Student: A phenylalanine sits among the helices at this site on the target, an HPr family phosphocarrier protein from Eubacteriales. What would a nanobody need to bind there?

The target sequence is: MVSKEFTINNELGLHMRPASLLSQMAAKYQSNITVKYNGKDFNCKSVMLLMTALIKKGSEIELVCDGPDEAEALEALSAFIDSGMGD

The starting nanobody is: EVQLVESGGGLVQAGGSLGLSCSASGLTVSDYANGWYRQAPGKQREFVARITRRGRIGYADTVKGRFTISRDNAKNTVYLQMNSLKPEDTAVYYCSSISLSLDLYWGQGTLVTVSS

In silico complex, binder last:
């Protein structure tokens, strides 16, 4: 299990477009991938659950990857988050 | 074959400036989100700056106001201008490129040493 913390800088937060892209990218990996926010866990592979988190600009999240490809998943998804997630 | 090649690293006194370049081949920098990362001895690689495909720019809090990322599409090159350098900025600096399909590329790194 590996994890990393991020501050979300997208102007509209984790809205439909970045949430959809993040979930699609997470789905490429076998590992369980969780967004921890505000004391709750959200399945990163589900755009609908990510949208329920109401993650805003400036929010701090933790991305947790747990599984056979956890290191690869964390590296790639971290770079994607850092890149602005398509915004 | 995709290659990202950083250059411009070196030794500089605190308060000084350095400009880093990242020349790309095998990809077109404007089709990617481009970033700069750094890794100090004994530390994890950390985010420094990004420029998105659409040209939107962001910085780590520790470098805001001192560092500037830019991109020259005609030269297929990404830059990092570093001003007001501090000893804490000493690290190997890496450029990166990532597509929406998670094609992720890293350069070899260039060493920046800031002496007091």
């Amino acid at each position: 299990m590996v994890s990393k913390e991020f501050t979300i800088n997208n102007e509209l937060g984790l809205h439909m477009r970045p949430a959809s892209l993040l979930s699609q990218m997470a789905a490429k990996y076998q590992s369980n991938i969780t967004v921890k926010y505000n004391g709750k866990d959200f399945n990163c592979k589900s755009v609908m659950l990510l949208m329920t988190a109401l993650i805003k600009k400036g929010s701090e999240i933790e991305l947790v990857c747990d599984g056979p490809d956890e290191a690869e998943a964390l590296e790639a998804l971290s770079a994607f988050i850092d890149s602005g997630m398509g915004d | 074959e995709v290659q990202l090649v950083e250059s411009g690293g070196g030794l500089v006194q605190a308060g000084g400036s350095l400009g880093l370049s990242c020349s790309a081949s095998g990809l077109t920098v404007s089709d990617y989100a481009n970033g700069w990362y750094r890794q100090a001895p004994g530390k994890q690689r950390e985010f420094v700056a990004r420029i998105t495909r659409r040209g939107r720019i962001g910085y780590a809090d520790t470098v805001k106001g001192r560092f500037t990322i830019s991109r020259d599409n005609a030269k297929n090159t990404v830059y990092l201008q570093m001003n007001s350098l501090k000893p804490e900025d000493t690290a190997v600096y890496y450029c990166s490129s990532i597509s929406l399909s998670l094609d992720l590329y890293w350069g070899q790194g260039t060493l920046v040493t800031v002496s007091s």

Tutor: None of these binders has been made or tested, so the structures and binding effects are all predictions. Numbering runs sequentially along each chain, without an antibody scheme. That phenylalanine is the target's F80, near L21, M25, A76 and A79, with R17, K28, D82 and D87 supplying charges. Every mutation is in the binder and is made on the template, the best design so far.

Student: In the binder's CDR2, R53 has no steady partner and R54 sits near the target's R17. Evaluate R53L/R54K: better binder, worse, or equivalent?

Tutor: A better binder, by prediction, and it becomes the template. L53 grazes the target's G86, K54 rests against D87, and binder L102 gains contact with Q24. Less positive charge near R17 may help, though the two mutations aren't separated.

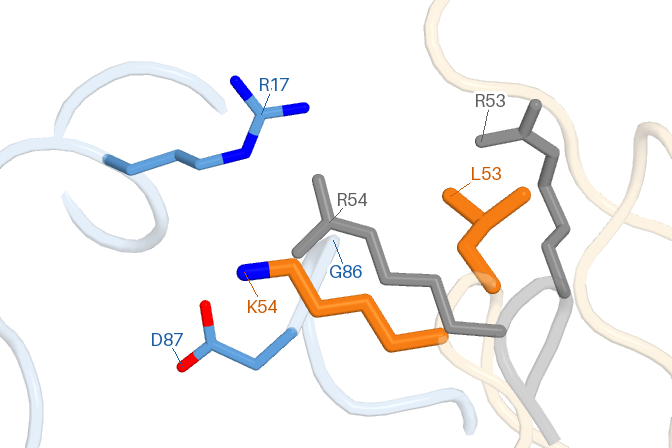
R53L/R54K beside the target's R17, G86 and D87, with old side chains gray, new ones orange and target residues blue. These views use one predicted model apiece and draw its polar contacts as dashes; the discussion ignores those that don't recur across predictions.

Student: Besides those L53 and K54 contacts, binder R56 brushes the target's D87. Would L53S/K54E/R56K hurt binding?

Tutor: Yes, it's predicted to hurt. S53 loses G86, while E54 and K56 only skim D87. Glutamate beside that aspartate may be repelled.

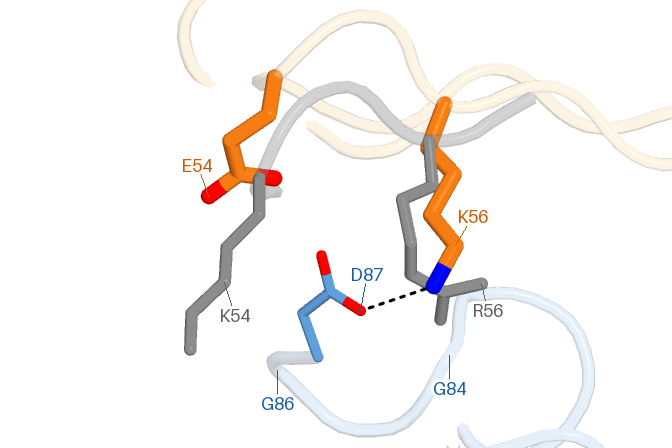
K54E/R56K with the target's G84, G86 and D87.

Student: In CDR3, L100 grazes the target's R17, L21 and G86. L102 lies against Q24, M25, K28 and F80, with a backbone hydrogen bond to K28. Does L100R/L102V gain or lose affinity?

Tutor: It loses predicted affinity. V102 keeps much of the patch and adds L21, binder Y37 gains A79, and binder D103 forms a salt bridge with K28. But R100 brings positive charge near R17, which may outweigh those gains.

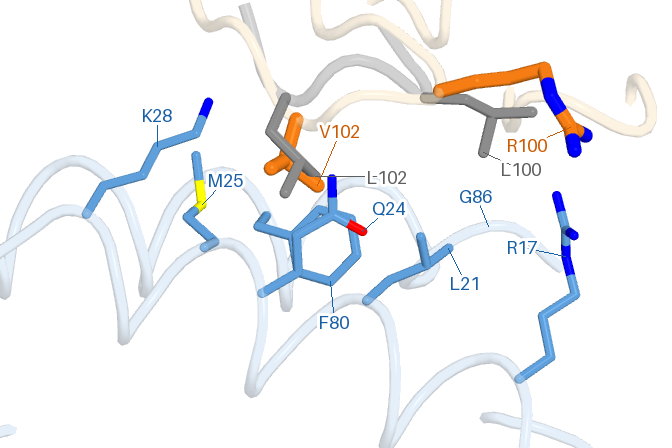
L100R/L102V with the target's R17, L21, Q24, M25, K28 and F80.

Student: Also in CDR3, S101 brushes the target's K28, and L104 covers A76 and A79. How does S101Q/L104I compare?

Tutor: About equivalent in the model, so the template stays. Q101 still just brushes K28. I104 trades A79 for M25, while binder I98 picks up A79, so the greasy surface seems to stay covered.

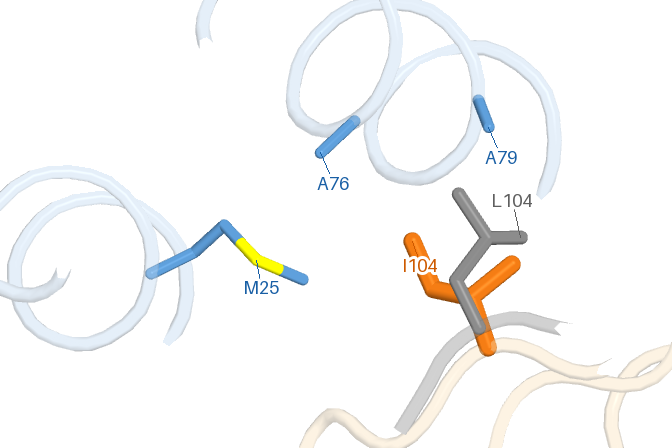
L104I with the target's M25, A76 and A79.

Student: CDR2's R50 hydrogen-bonds to the backbone of the target's D82 and leans on S83, while S101 skims K28. Would R50Q/S101W hurt?

Tutor: Yes, weaker binding is expected. Q50 hydrogen-bonds to the backbones of D82 and S83, but gives up packing and a positive charge near the acidic D82, which may matter. W101 gains nothing for its bulk, still only skimming K28.

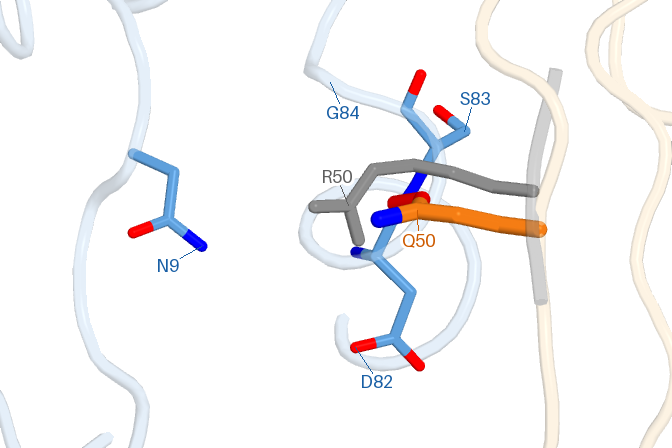
R50Q with the target's N9, D82, S83 and G84.

Student: K54 rests on the target's D87, and I98 in CDR3 sits against M25 and F80. Tell me whether K54R/I98T gains or loses affinity.

Tutor: It loses computed affinity. R54 keeps D87 and adds a backbone hydrogen bond there, but sits near R17. T98 only grazes A79, F80 and S83; a smaller, more polar side chain probably covers this hydrophobic spot poorly.

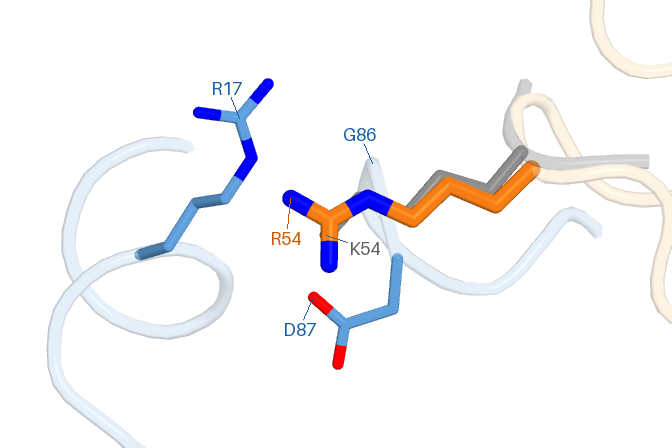
K54R with the target's R17, G86 and D87.

Student: L53 touches the target's G86 lightly, and L104 covers A76 and A79. Evaluate L53D/L104D.

Tutor: A far worse binder, as modelled. The complex has no reliable arrangement, so there are no new contacts to read. Plausibly, aspartate pays heavily to shed its water against two alanines, and the target's nearby acids could repel either new charge.

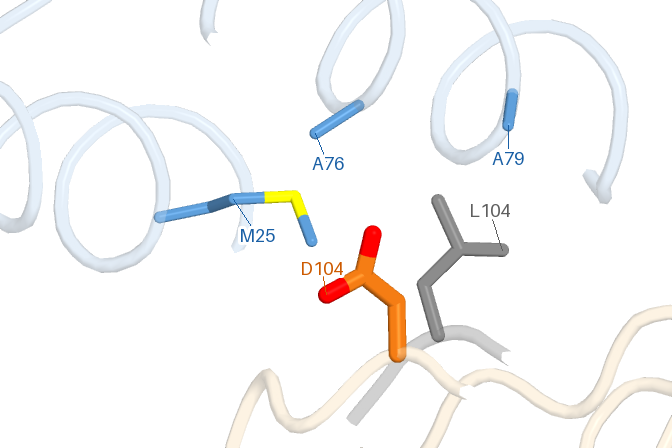
L104D with the target's M25, A76 and A79.

Student: K54 and, faintly, R56 meet the target's D87, while I98 meets M25 and F80. Would K54H/R56K/I98N weaken binding?

Tutor: Yes, that is the prediction. H54 and K56 keep similar contacts. N98 hydrogen-bonds to S83 and the A79 backbone, but leaves M25 and F80, and binder L102 loses Q24 and F80. Those hydrogen bonds seem a poor exchange for hydrophobic packing.

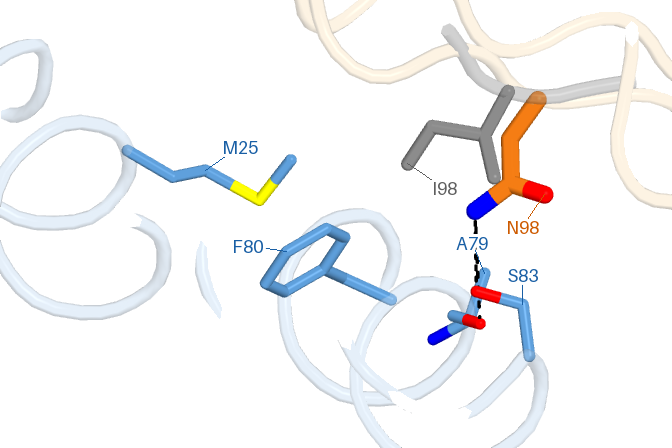
I98N with the target's M25, A79, F80 and S83.

Student: N34 in CDR1 and S99 in CDR3 have no steady target contact, and R56 brushes D87. Does N34Q/R56Y/S99G gain or lose affinity?

Tutor: It gains predicted affinity and becomes the template. Q34 and G99 still have no steady partner, and Y56 just brushes D87. Binder K54 gains a backbone-to-backbone hydrogen bond with D87, so the loop may sit better, but the contacts explain little.

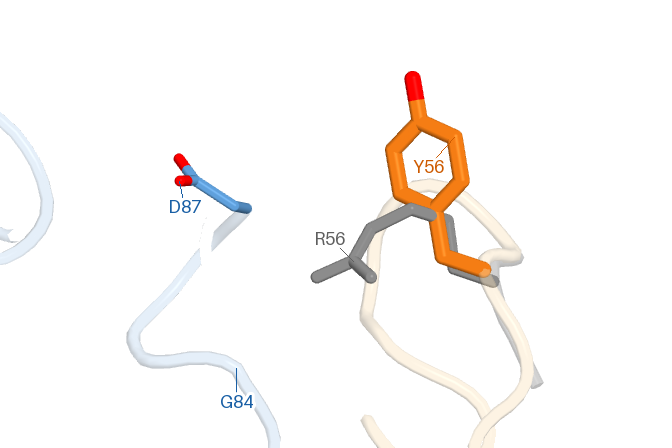
R56Y with the target's G84 and D87.

Student: On this template, I98 still meets the target's M25 and F80, and S101 grazes K28. Is I98T/S101L better, worse, or equivalent?

Tutor: Worse, by prediction. T98 contacts F80 and S83 but loses M25, while L101 merely grazes K28. Reduced hydrophobic cover at 98 is again a likely cause.

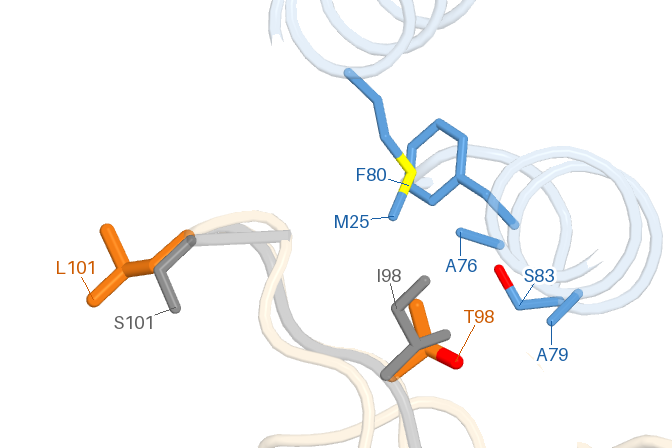
I98T/S101L with the target's M25, A76, A79, F80 and S83.

Student: I98 and L102 share the target's M25 and F80, and L102 also holds Q24 and K28. Would I98W/L102Y hurt?

Tutor: Yes, it's predicted to hurt badly. W98 spreads over M25, A79, F80 and S83. Y102 touches L21, M25 and K28 and hydrogen-bonds to Q24, but loses F80 and the backbone bond to K28. Two large rings together may crowd the patch.

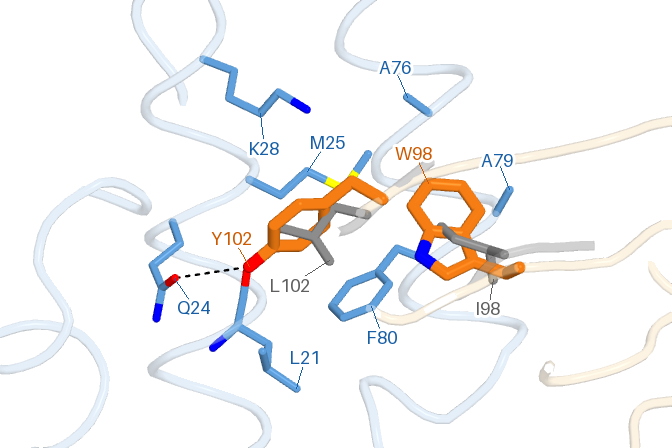
I98W/L102Y with the target's L21, Q24, M25, K28, A76, A79 and F80.

Student: L53 now rests on the target's G86, I98 on M25 and F80, and L100 on L21. Does L53I/I98L/L100A gain or lose affinity?

Tutor: It loses affinity in the model. I53 only skims G86 and D87, L98 swaps M25 for S83, and A100 hardly reaches L21. All three remain hydrophobic, which suggests shape and reach matter too.

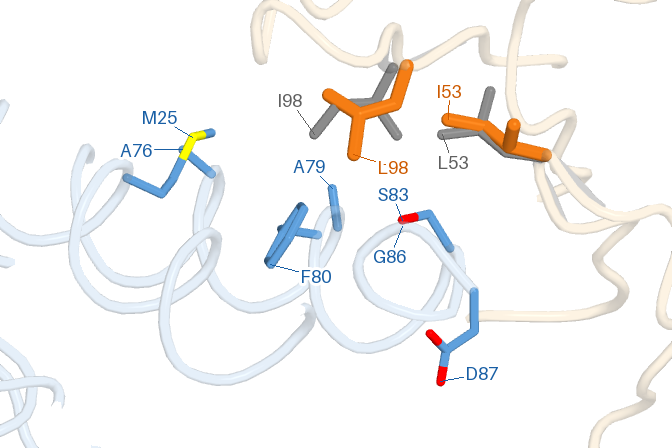
L53I/I98L with the target's M25, F80, S83, G86 and D87.

Student: L100 has the target's L21, and L102 has Q24, M25, K28 and F80. Evaluate L100V/L102V.

Tutor: A worse binder, as computed. V100 just brushes R17 and L21. V102 keeps M25, F80 and the backbone bond to K28, but no longer lies against Q24 or K28. Valine is probably too short in at least one spot, even though binder K54 is no longer close to R17.

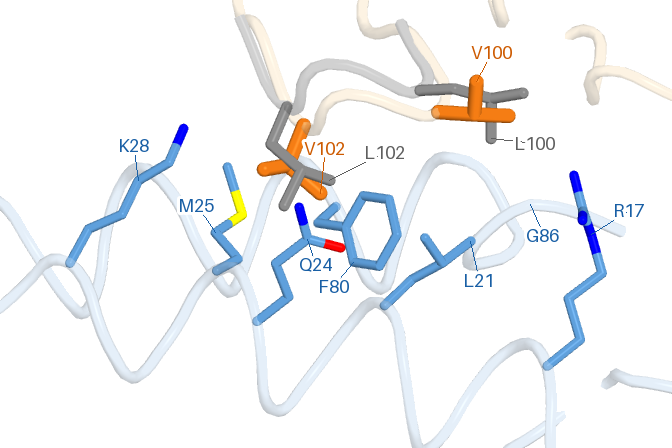
L100V/L102V with the target's R17, L21, Q24, M25, K28 and F80.

Student: L53 meets the target's G86, K54 holds D87 while lying near R17, and Y56 grazes D87. Would L53R/K54R/Y56R hurt?

Tutor: Yes, it should. R54 stays against D87 and R56 hydrogen-bonds to its backbone, but the bonds to that backbone from binder positions 52 and 54 vanish. R53 gives up G86 and sits near R17, where repulsion may unsettle the loop.

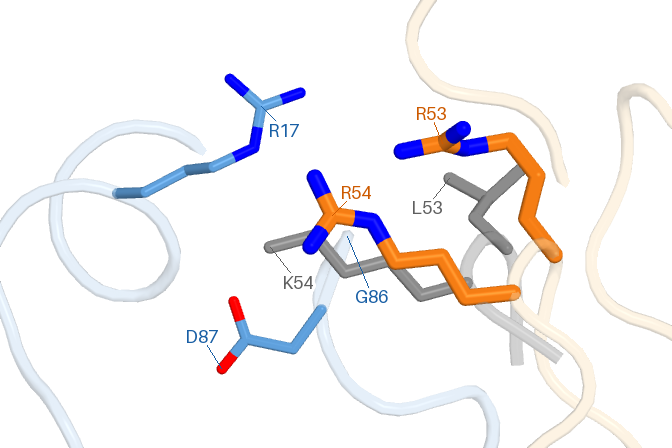
L53R/K54R with the target's R17, G86 and D87.

Student: L53 lies on the target's G86, S101 skims K28, and L104 covers A76 and A79. Does L53S/S101A/L104Q gain or lose affinity?

Tutor: It loses a great deal of predicted affinity. S53 and A101 have no steady contacts. Q104 meets M25 and A76, hydrogen-bonding to the A76 backbone. Binder I98 and L102 gain some packing, but the backbone bonds from K54 to D87 and L102 to K28 disappear. Making both leucines polar may loosen both loops.

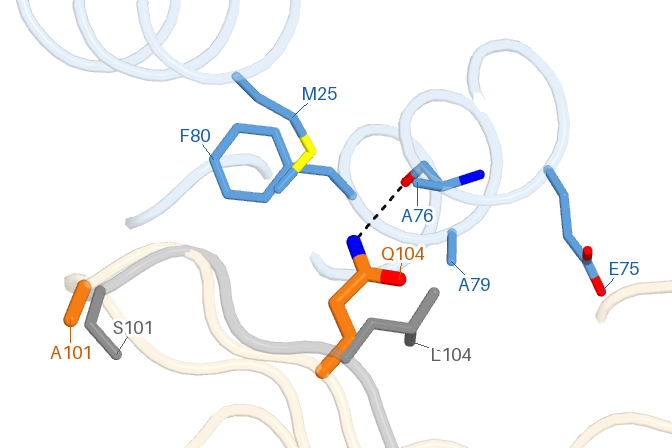
S101A/L104Q with the target's M25, E75, A76, A79 and F80.

Student: L102 spans the target's Q24, M25, K28 and F80, and L104 covers A76 and A79. How does L102I/L104I compare?

Tutor: It's modelled as worse. I102 keeps only M25 and F80, losing the backbone bond to K28. I104 shifts to M25 and A76, while binder I98 gains A79 and S83. Since L104I was tolerated alongside S101Q, suspicion falls on 102, where branching near the backbone may fit poorly.

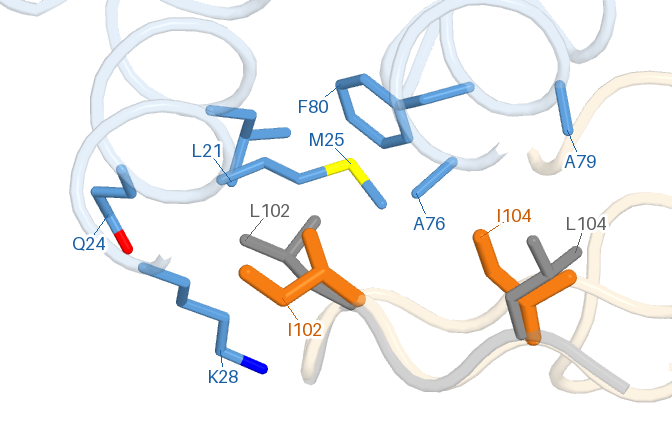
L102I/L104I with the target's L21, Q24, M25, K28, A76, A79 and F80.

Student: S101 brushes the target's K28, and L102 has those same four partners. Would S101R/L102F hurt?

Tutor: No, it's expected to help, and it becomes the template. F102 lies across L21, Q24, M25 and F80, giving up K28, and binder I98 gains A79. R101 only brushes K28, so the ring's fit on the hydrophobic patch is the likelier explanation, though it isn't isolated.

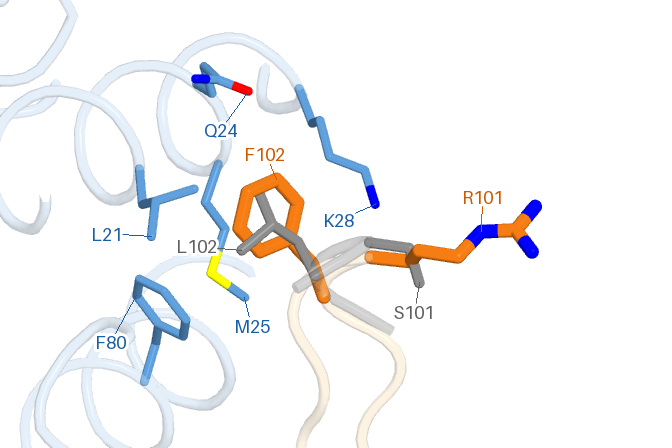
S101R/L102F with the target's L21, Q24, M25, K28 and F80.

Student: R50 lies against the target's D82 and S83 and bonds to the D82 backbone. I98 covers A79 and F80, and R101 grazes K28. Does R50N/I98T/R101F gain or lose affinity?

Tutor: It loses heavily, by prediction. N50 keeps the hydrogen bond but not the packing, T98 trades A79 for S83, and F101 finds no steady partner. Shrinking two central side chains probably leaves the interface poorly filled.

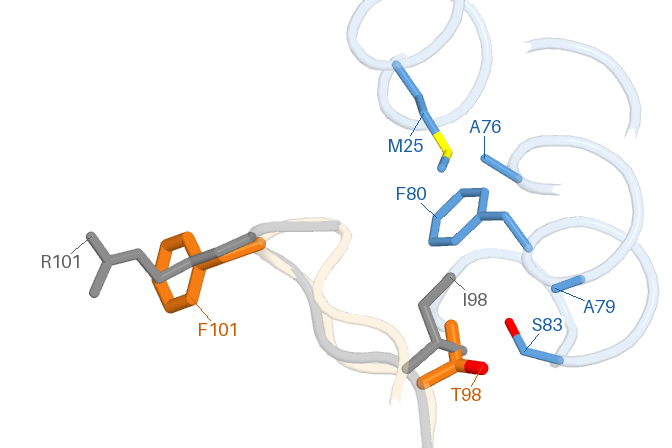
I98T/R101F with the target's M25, A76, A79, F80 and S83.

Student: Y56 skims the target's D87, and F102 spans L21, Q24, M25 and F80. Evaluate Y56R/F102L.

Tutor: A worse binder in the model. R56 only grazes the target's N9 and N10. L102 regains K28 and its backbone bond but loses L21, and binder I98 loses A79. R101 is still present, which supports a role for F102, though Y56R could also be responsible.

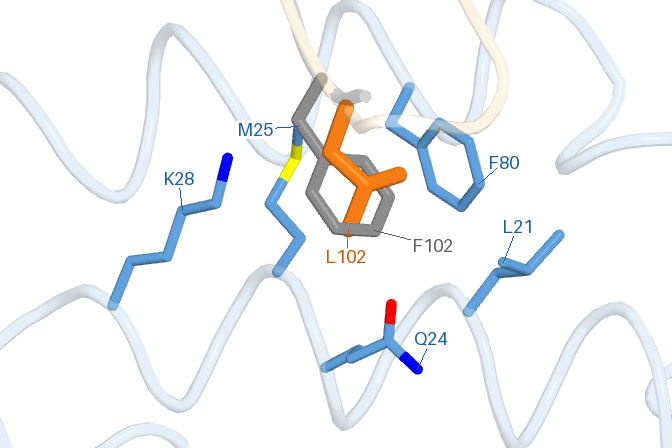
F102L with the target's L21, Q24, M25, K28 and F80.

Student: Which design comes out best overall?

Tutor: The one carrying N34Q/R53L/R54K/R56Y/S99G/S101R/L102F. It's predicted to bind far better than the start, with a confidently modelled interface.

Its sequence is: EVQLVESGGGLVQAGGSLGLSCSASGLTVSDYAQGWYRQAPGKQREFVARITLKGYIGYADTVKGRFTISRDNAKNTVYLQMNSLKPEDTAVYYCSSIGLRFDLYWGQGTLVTVSS

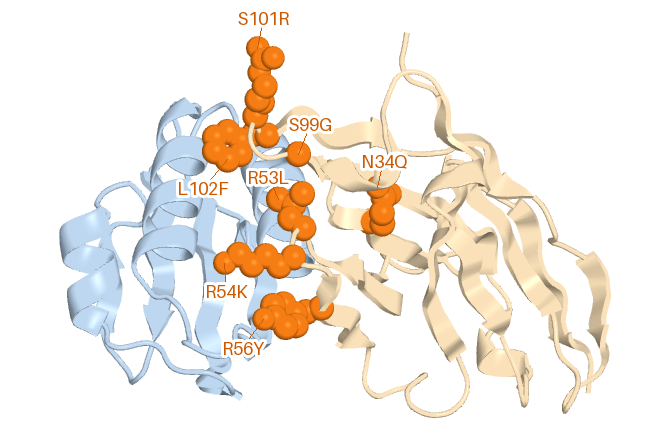
The whole final complex, with the target pale blue, the binder pale orange and side chains that differ from the start as orange spheres.

Student: So what does this target want from a binder?

Tutor: The predictions favor well-fitted hydrophobic side chains from CDR3: F102 over the target's L21, Q24, M25 and F80, I98 on A79 and F80, and leucine, or perhaps isoleucine, at 104 by A76. Leucine is also favored at 100, while 101 contributes little contact.

Around the target's D82 and S83, they favor keeping the binder's long, positive R50. Framework Y37 and F47 also meet D82, and R45 pairs with the target's E75, though none of those three was varied. In CDR2, they favor L53 against G86, with T52 and K54 hydrogen-bonding to the D87 backbone.

They disfavor polar residues at 53, 98 and 104, valine or isoleucine at 102, large rings at 98 and 102 together, and arginine near the target's R17. Because every trial combines mutations, each single-position preference remains an inference.